# Designing a Nanobody Against a Legionella Hemerythrin-like Domain

The target is a hemerythrin-like domain-containing protein from Legionella, and the binder is a nanobody. Residues are numbered sequentially along each chain as shown.

Target sequence: MNAIDFLIKEHNHVRETLAQISNPSHPNESREKLFNSLCHELIRHEAMEHAIWYPCFKNNSQLDPAVRHLLSEEKHAENAIEQLKNIHQPHEWEKKFFQLKEEIEKHAQEEEQQFFPAVKKLLSNNELEQIGLDMFHFKQDYEGSLN

Starting nanobody sequence: QVQLVESGGGLVQAGGSLRLSCAVSGRLGYITELGWFRQAPGKEREFVATIRKILGNTLYADSVKGRFTISRDTAKNMVFLQMNSLKIEDTALYYCAVEVLSDYDYPFTVESADYWGQGTQVTVSS

The structures and the outcomes below are all computed; they reflect how good each interface is predicted to be, and no experiment stands behind them.

## CDR2 and CDR3 over the target's helices

The first design carries R27K/L55W/Y104L, one mutation in each CDR. It falls far behind the parent sequence in the prediction, so the parent sequence is kept. There, the binder's Y104 packs against the target's Y54, F57, K58, V67, R68 and L71 and hydrogen-bonds to D64. L55 packs on N60, L122 and L123, while R27 only grazes D141. With the mutations, the model finds no reliable placement for any of the three new side chains. Leucine has neither tyrosine's ring nor its hydroxyl, which may contribute, but three simultaneous changes cannot be separated here.

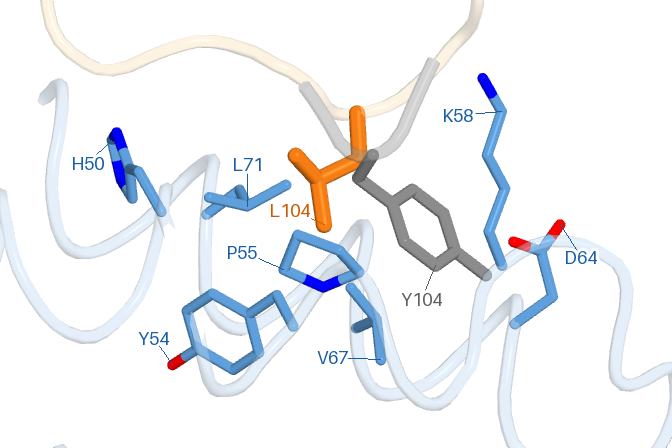
Y104→L in the binder, with the old side chain in gray, the new one in orange and target residues H50, Y54, P55, K58, D64, V67 and L71 in blue. Dashes in these pictures mark polar contacts in a single prediction; the text counts only contacts that most of the models share.

The next design changes one CDR3 residue, L101→M. The prediction barely moves, and the parent sequence stays. L101 packs on the target's A51; M101 does the same and also reaches F138. Both side chains are nonpolar and similar in size, which probably explains why the exchange is neutral.

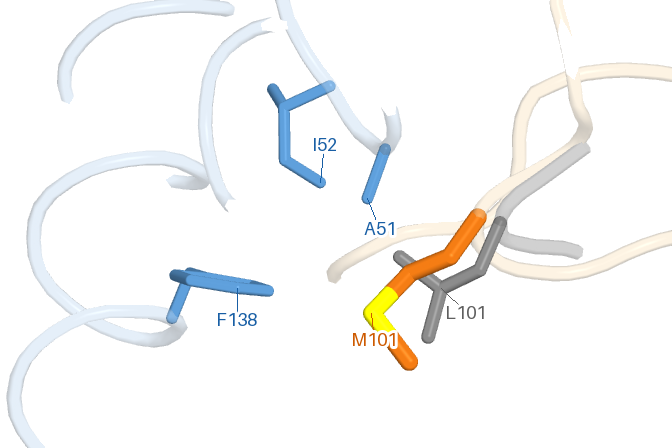
L101→M in the binder, beside target residues A51, I52 and F138.

Y30R/L55H/Y106E comes next, again spread over the three CDRs. A large predicted loss follows, and the parent sequence is unchanged. Y30 normally packs on the target's I52, D134, H137 and F138, and its side chain hydrogen-bonds to D141 and to the backbone of H137 and F138. L55 sits against N60, L122 and L123, and the backbone of Y106 hydrogen-bonds to K58. None of the replacements has a trustworthy position. Histidine is more polar than leucine, a likely poor match for L122 and L123, though the loss cannot be pinned on any one mutation.

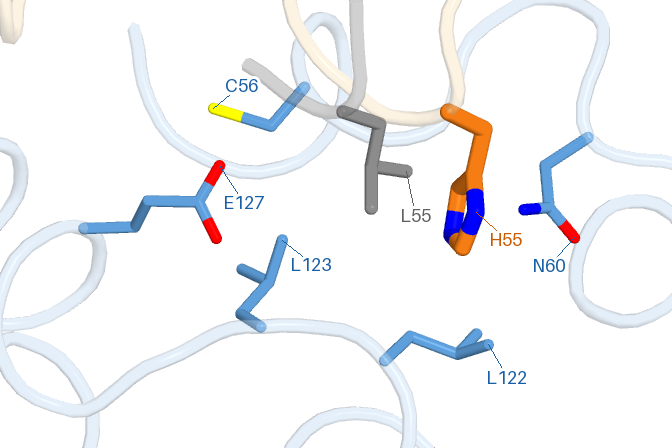
L55→H in the binder, near target residues C56, N60, L122, L123 and E127.

The following design pairs R52T in CDR2 with Y104P in CDR3. It is predicted to impair binding severely, and the parent sequence carries on. R52 packs on the target's K58 despite their like charges, and its side chain hydrogen-bonds to the backbone of P55. Y104 has the broad contacts already described. Neither T52 nor P104 is placed with confidence. Proline lacks the aromatic ring and hydroxyl of Y104, a plausible source of trouble, but this pair alone does not prove it.

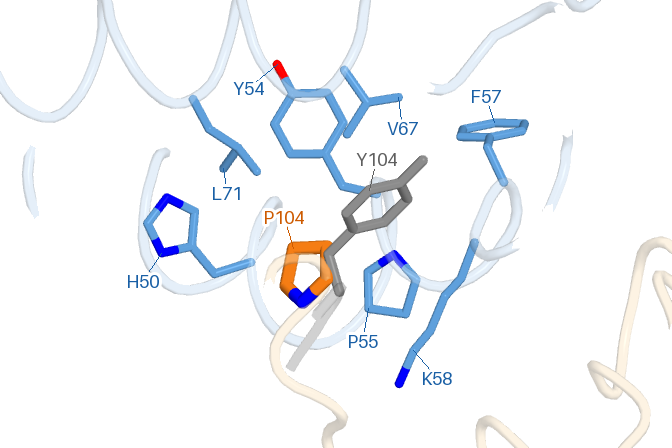
Y104→P in the binder, facing target residues H50, Y54, P55, F57, K58, V67 and L71.

## The CDR1 edge and its neighbors

R27→K is now tried by itself. It makes essentially no difference to the prediction, and the parent sequence remains. R27 touches the target's D141 only lightly, and K27 has no lasting contact at all. A side chain that contributes so little can probably be exchanged at little cost, particularly when the positive charge is kept.

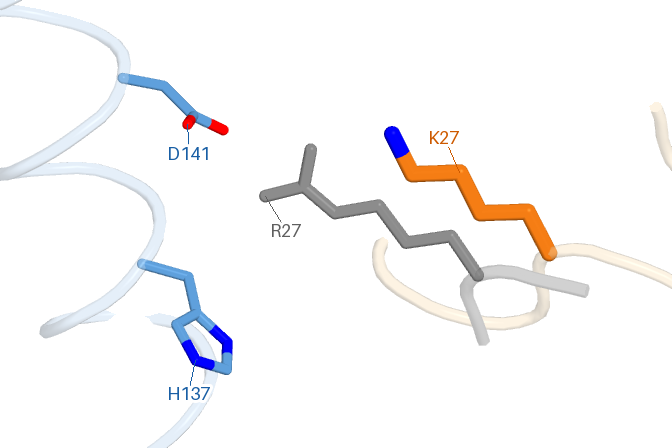
R27→K in the binder, near target residues H137 and D141.

G29R/L55V/Y104P combines all three CDRs once more. The design comes out far behind in the prediction and is not carried forward. G29 lies lightly against the target's D134, L55 covers N60, L122 and L123, and Y104 fills its large site around F57 and K58. The model gives no dependable position for R29, V55 or P104. The loss of tyrosine's ring and hydroxyl is again a reasonable suspect, while the effects of R29 and V55 stay hidden.

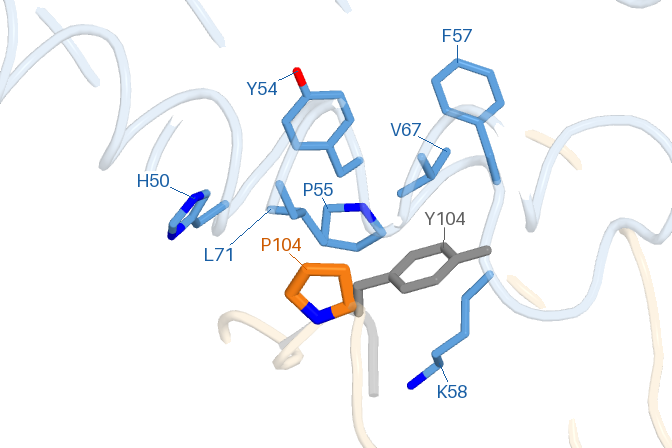
Y104→P in the binder, here made alongside G29→R and L55→V, with target residues H50, Y54, P55, F57, K58, V67 and L71.

I54Q/L55F/Y104W alters two neighbors in CDR2 and the CDR3 tyrosine. Predicted binding drops sharply, so the parent sequence stands. I54 packs on the target's C56, L123 and I131, where polar glutamine is a doubtful substitute for a nonpolar side chain. Tryptophan keeps an aromatic ring at position 104 but is bulkier than tyrosine and lacks its hydroxyl. No new side chain settles into a reliable pose, and the combination does not show which change matters most.

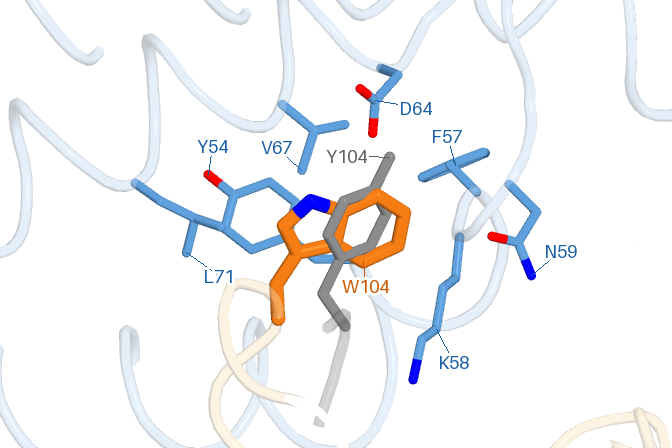
Y104→W in the binder, among target residues Y54, F57, K58, N59, D64, V67 and L71.

Y104→L then appears with nothing else changed. The predicted loss is large, and the parent sequence is retained. This time the effect belongs to one residue: replacing Y104 is enough to cost the model its confident complex. Leucine is nonpolar, but it cannot supply the combination of aromatic ring and hydroxyl that meets F57, K58 and D64 on the target. That inference also fits the proline and tryptophan designs, although those carried other mutations.

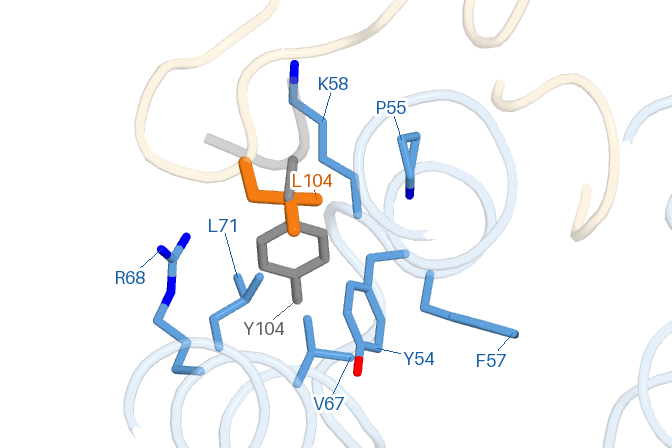
Y104→L in the binder as a single change, with target residues Y54, P55, F57, K58, V67, R68 and L71.

The next design, R27Y/G29F/S102R, puts larger side chains at two CDR1 positions and one in CDR3. It is predicted to bind far less well, and the parent sequence does not change. All three original residues make only light contact: R27 with the target's D141, G29 with D134, and S102 with H50, A51, P55 and K58. None of the new ones is placed with confidence. Added bulk may be hard to accommodate, but the design does not reveal where.

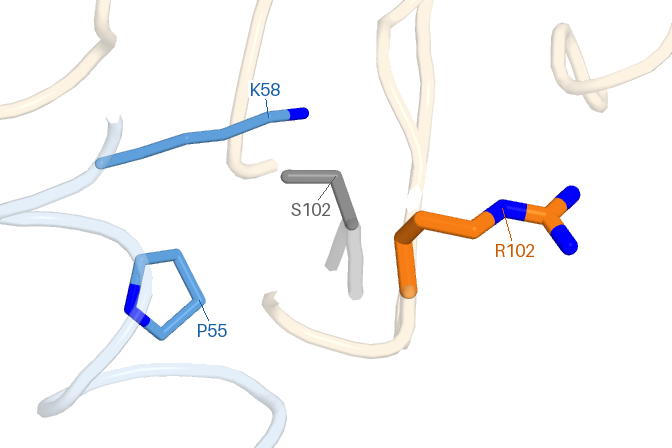
S102→R in the binder, close to target residues P55 and K58.

## The corner around K58

S102→N tests the same CDR3 position alone. It comes out behind in the prediction, a plain loss, and the parent sequence is kept. The light contacts of S102 with the target's H50, A51, P55 and K58 give way to an uncertain pose. Asparagine is larger than serine, so limited space is a likely reason, and one that would apply to arginine too.

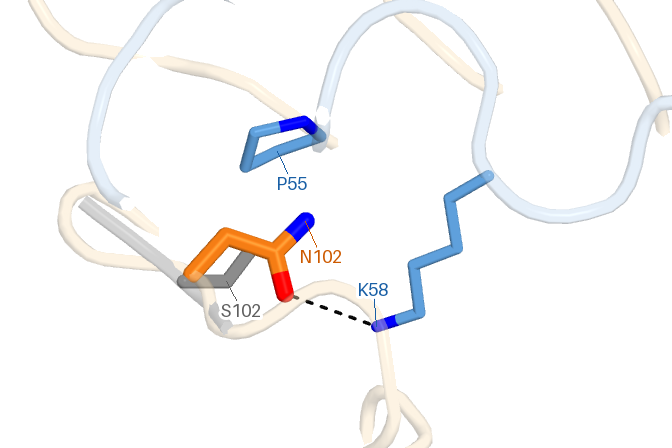
S102→N in the binder, close to target residues P55 and K58.

R52→T, in CDR2, is also made alone. The result is a large predicted gain, and this design becomes the new parent sequence. T52 still packs on the target's K58 but gives up the side-chain hydrogen bond to the backbone of P55. Elsewhere, T32 now packs on P55 and E33 hydrogen-bonds to N59, while I54 leaves C56, N57 loses its bond to the backbone of N59, and D103 loses its backbone bond to K58. The gain probably comes from removing a positive charge beside K58. It also suggests that R52T was not what harmed its earlier pairing with Y104P.

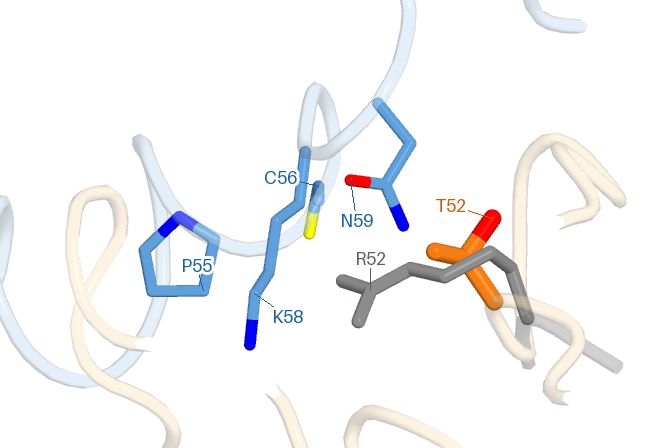
R52→T in the binder, with target residues P55, C56, K58 and N59.

G29R/E33D/Y104P is built on that new parent. It is predicted to be much worse and is set aside. E33, in CDR1, forms a salt bridge with the target's K58 and hydrogen-bonds to N59; aspartate keeps the charge on a shorter side chain. Y104 loses its ring and hydroxyl to proline, as in earlier designs that fared badly. No mutated residue is confidently placed, so R29 and D33 cannot be judged from this result.

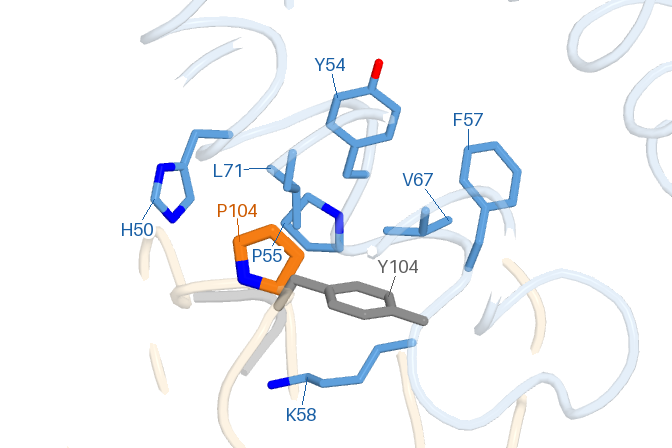
Y104→P in the binder, made alongside G29→R and E33→D, with target residues H50, Y54, P55, F57, K58, V67 and L71.

## CDR1 and CDR3 along the helices

G29R/S102G/D105L joins one CDR1 mutation to two in CDR3. It comes out ahead in the prediction, a plain gain, and becomes the parent sequence. R29 packs on the target's H137, while G102 keeps light contact with H50, A51 and P55. At position 105, a salt bridge with R68 is exchanged for packing on L71. D103 regains its backbone hydrogen bond to K58, and Y104 no longer packs on R68. Nonpolar leucine suits nonpolar L71, but the three mutations share the credit.

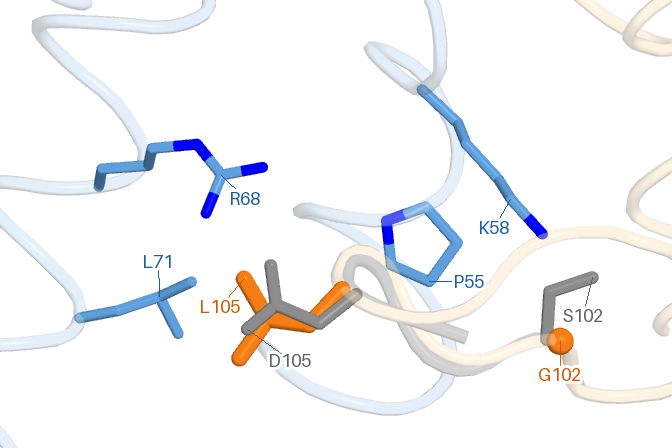
S102→G and D105→L in the binder, near target residues P55, K58, R68 and L71.

L101→M returns on this improved background. Once more the prediction is practically level, and the parent sequence stays. M101 packs on the target's A51 and adds F138, while D103 loses its backbone hydrogen bond to K58. The similar size and nonpolar character of the two side chains again offer a sufficient explanation.

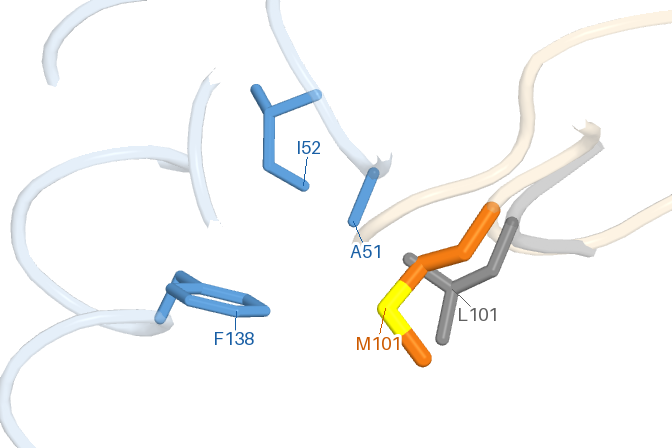
L101→M in the binder on the newer background, beside target residues A51, I52 and F138.

R29K/Y30H/L55K changes two CDR1 residues and one in CDR2. Predicted binding suffers a large loss, and the design is not carried forward. K29 gains a salt bridge with the target's D141, but H30 only brushes I52, F138 and D141, where Y30 packed and hydrogen-bonded. L55 had packed on F57, L122 and L123; K55 keeps only L123 and adds a side-chain hydrogen bond to the backbone of L122. A charged lysine is probably a poor fit among these nonpolar residues, though the weakened contacts of H30 may matter as much.

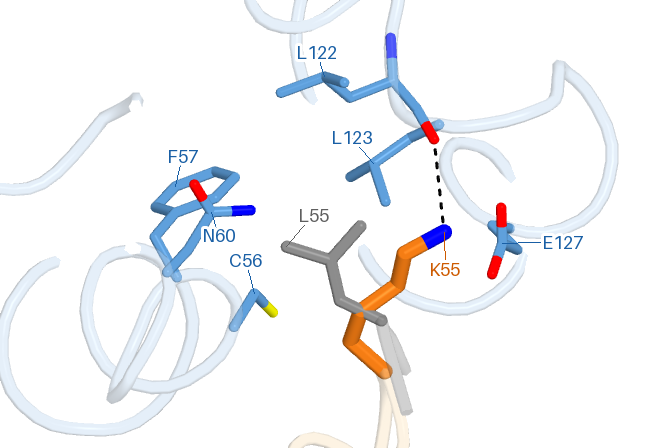
L55→K in the binder, near target residues C56, F57, N60, L122, L123 and E127.

L105→P is a single CDR3 mutation. It is predicted to impair binding greatly, leaving the parent sequence in place. P105 packs on the target's R68 rather than L71, so the nonpolar match is lost. Y30 also loses its packing on D134 and its bond to the backbone of F138, and D103 loses its backbone bond to K58. Yet R29 gains a salt bridge with D141, L55 reaches C56, and D103 bonds to H50. These mixed changes do not fully account for so large a drop.

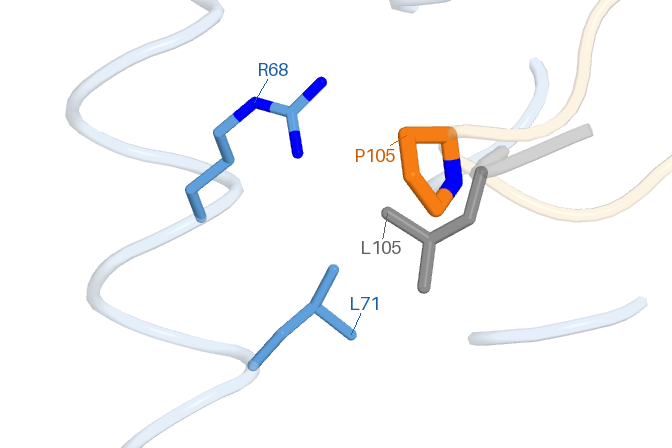
L105→P in the binder, with target residues R68 and L71.

E33R/L105F/P107T brings together CDR1 and CDR3. The design falls far behind in the prediction, and the parent sequence holds. E33 had a salt bridge with the target's K58; R33 places a like charge there instead. E99 loses its own salt bridge with K58 as well. F105 still packs on L71, adds R68 and gains a backbone hydrogen bond to K58, while T107 touches K58 as lightly as P107 did. Charge repulsion at K58 is the likeliest problem, but F105 and T107 are not cleared.

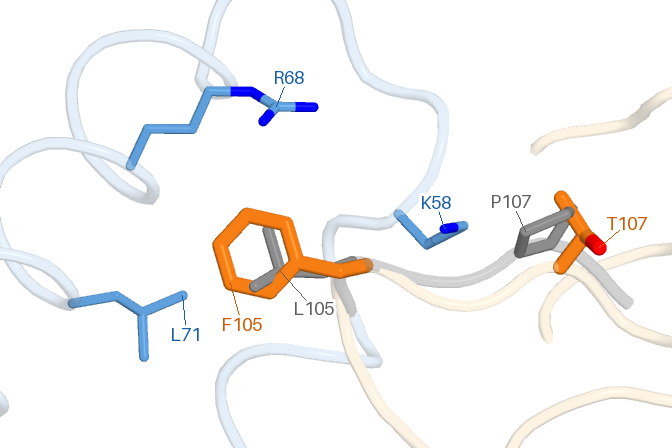
L105→F and P107→T in the binder, near target residues K58, R68 and L71.

## CDR2 between L123 and D134

K53R/L55V alters two nearby CDR2 residues. A plain predicted gain results, and the design replaces the parent sequence. K53 had no steady contact in that parent, whereas R53 forms a salt bridge with the target's D134. V55 packs on C56 and L123 in place of L55's contacts with F57, L122 and L123. I54 gains packing on E127 and Q130, while Y30 loses D134 and N57 loses N60. The new pairing of opposite charges may help, but the two mutations were not tested apart.

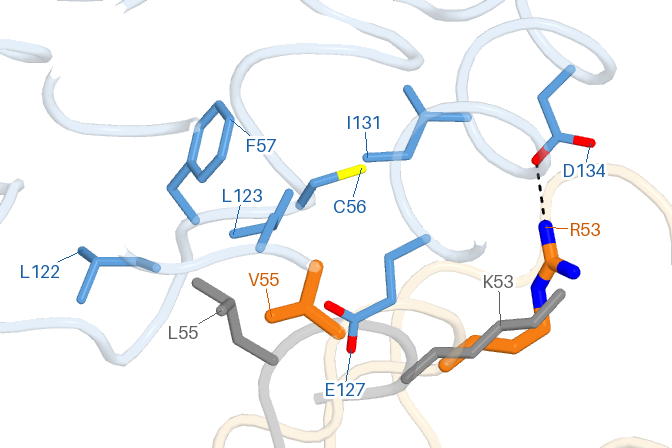
K53→R and L55→V in the binder, with target residues C56, F57, L122, L123, E127, I131 and D134.

## The best design

This last design is the overall best, predicted to be far better than the start. It carries G29R/R52T/K53R/L55V/S102G/D105L.

Best nanobody sequence: QVQLVESGGGLVQAGGSLRLSCAVSGRLRYITELGWFRQAPGKEREFVATITRIVGNTLYADSVKGRFTISRDTAKNMVFLQMNSLKIEDTALYYCAVEVLGDYLYPFTVESADYWGQGTQVTVSS

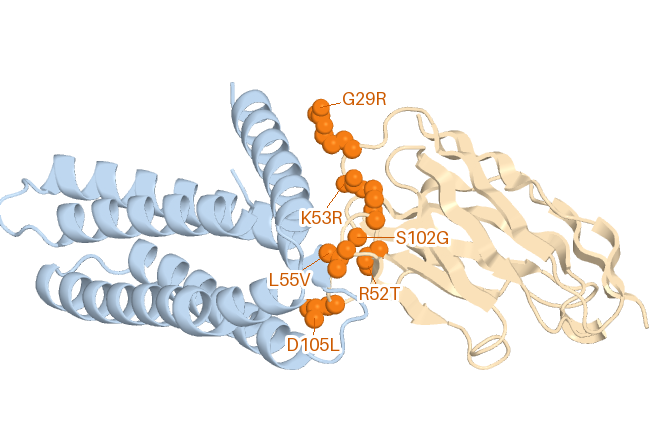
The whole complex of the best design, target in pale blue and binder in pale orange, with side chains that differ from the start as orange spheres.

## What this target wants from a binder

The predictions favor a tyrosine at binder position 104, where a ring and a hydroxyl together meet the target's Y54, F57, K58, V67 and D64. Leucine alone brings a large loss; proline and tryptophan also fail, though only in combinations.

Around the target's K58, they favor acidic E33 and E99 and a small, uncharged residue at 52. Avoid positive charge here: removing R52 gives a large gain by itself, and E33R appears in a losing group. Position 102 should stay small. Asparagine alone loses, while glycine belongs to a winning group.

Toward L71, leucine at 105 looks suitable, although its gain was shared. Proline there is strongly disfavored, and phenylalanine is unresolved. At 55, a modest nonpolar side chain such as leucine or valine suits L123; histidine, lysine, phenylalanine and tryptophan appear only in losing groups, so their individual costs are unknown.

Near acidic D134 and D141, arginine at 53 and 29 is reasonable, with Y30 kept for its packing and hydrogen bonds. A salt bridge is not enough alone: K29 makes one in a design that still loses. Positions 27 and 101 are more forgiving, accepting R27→K and L101→M with little predicted change.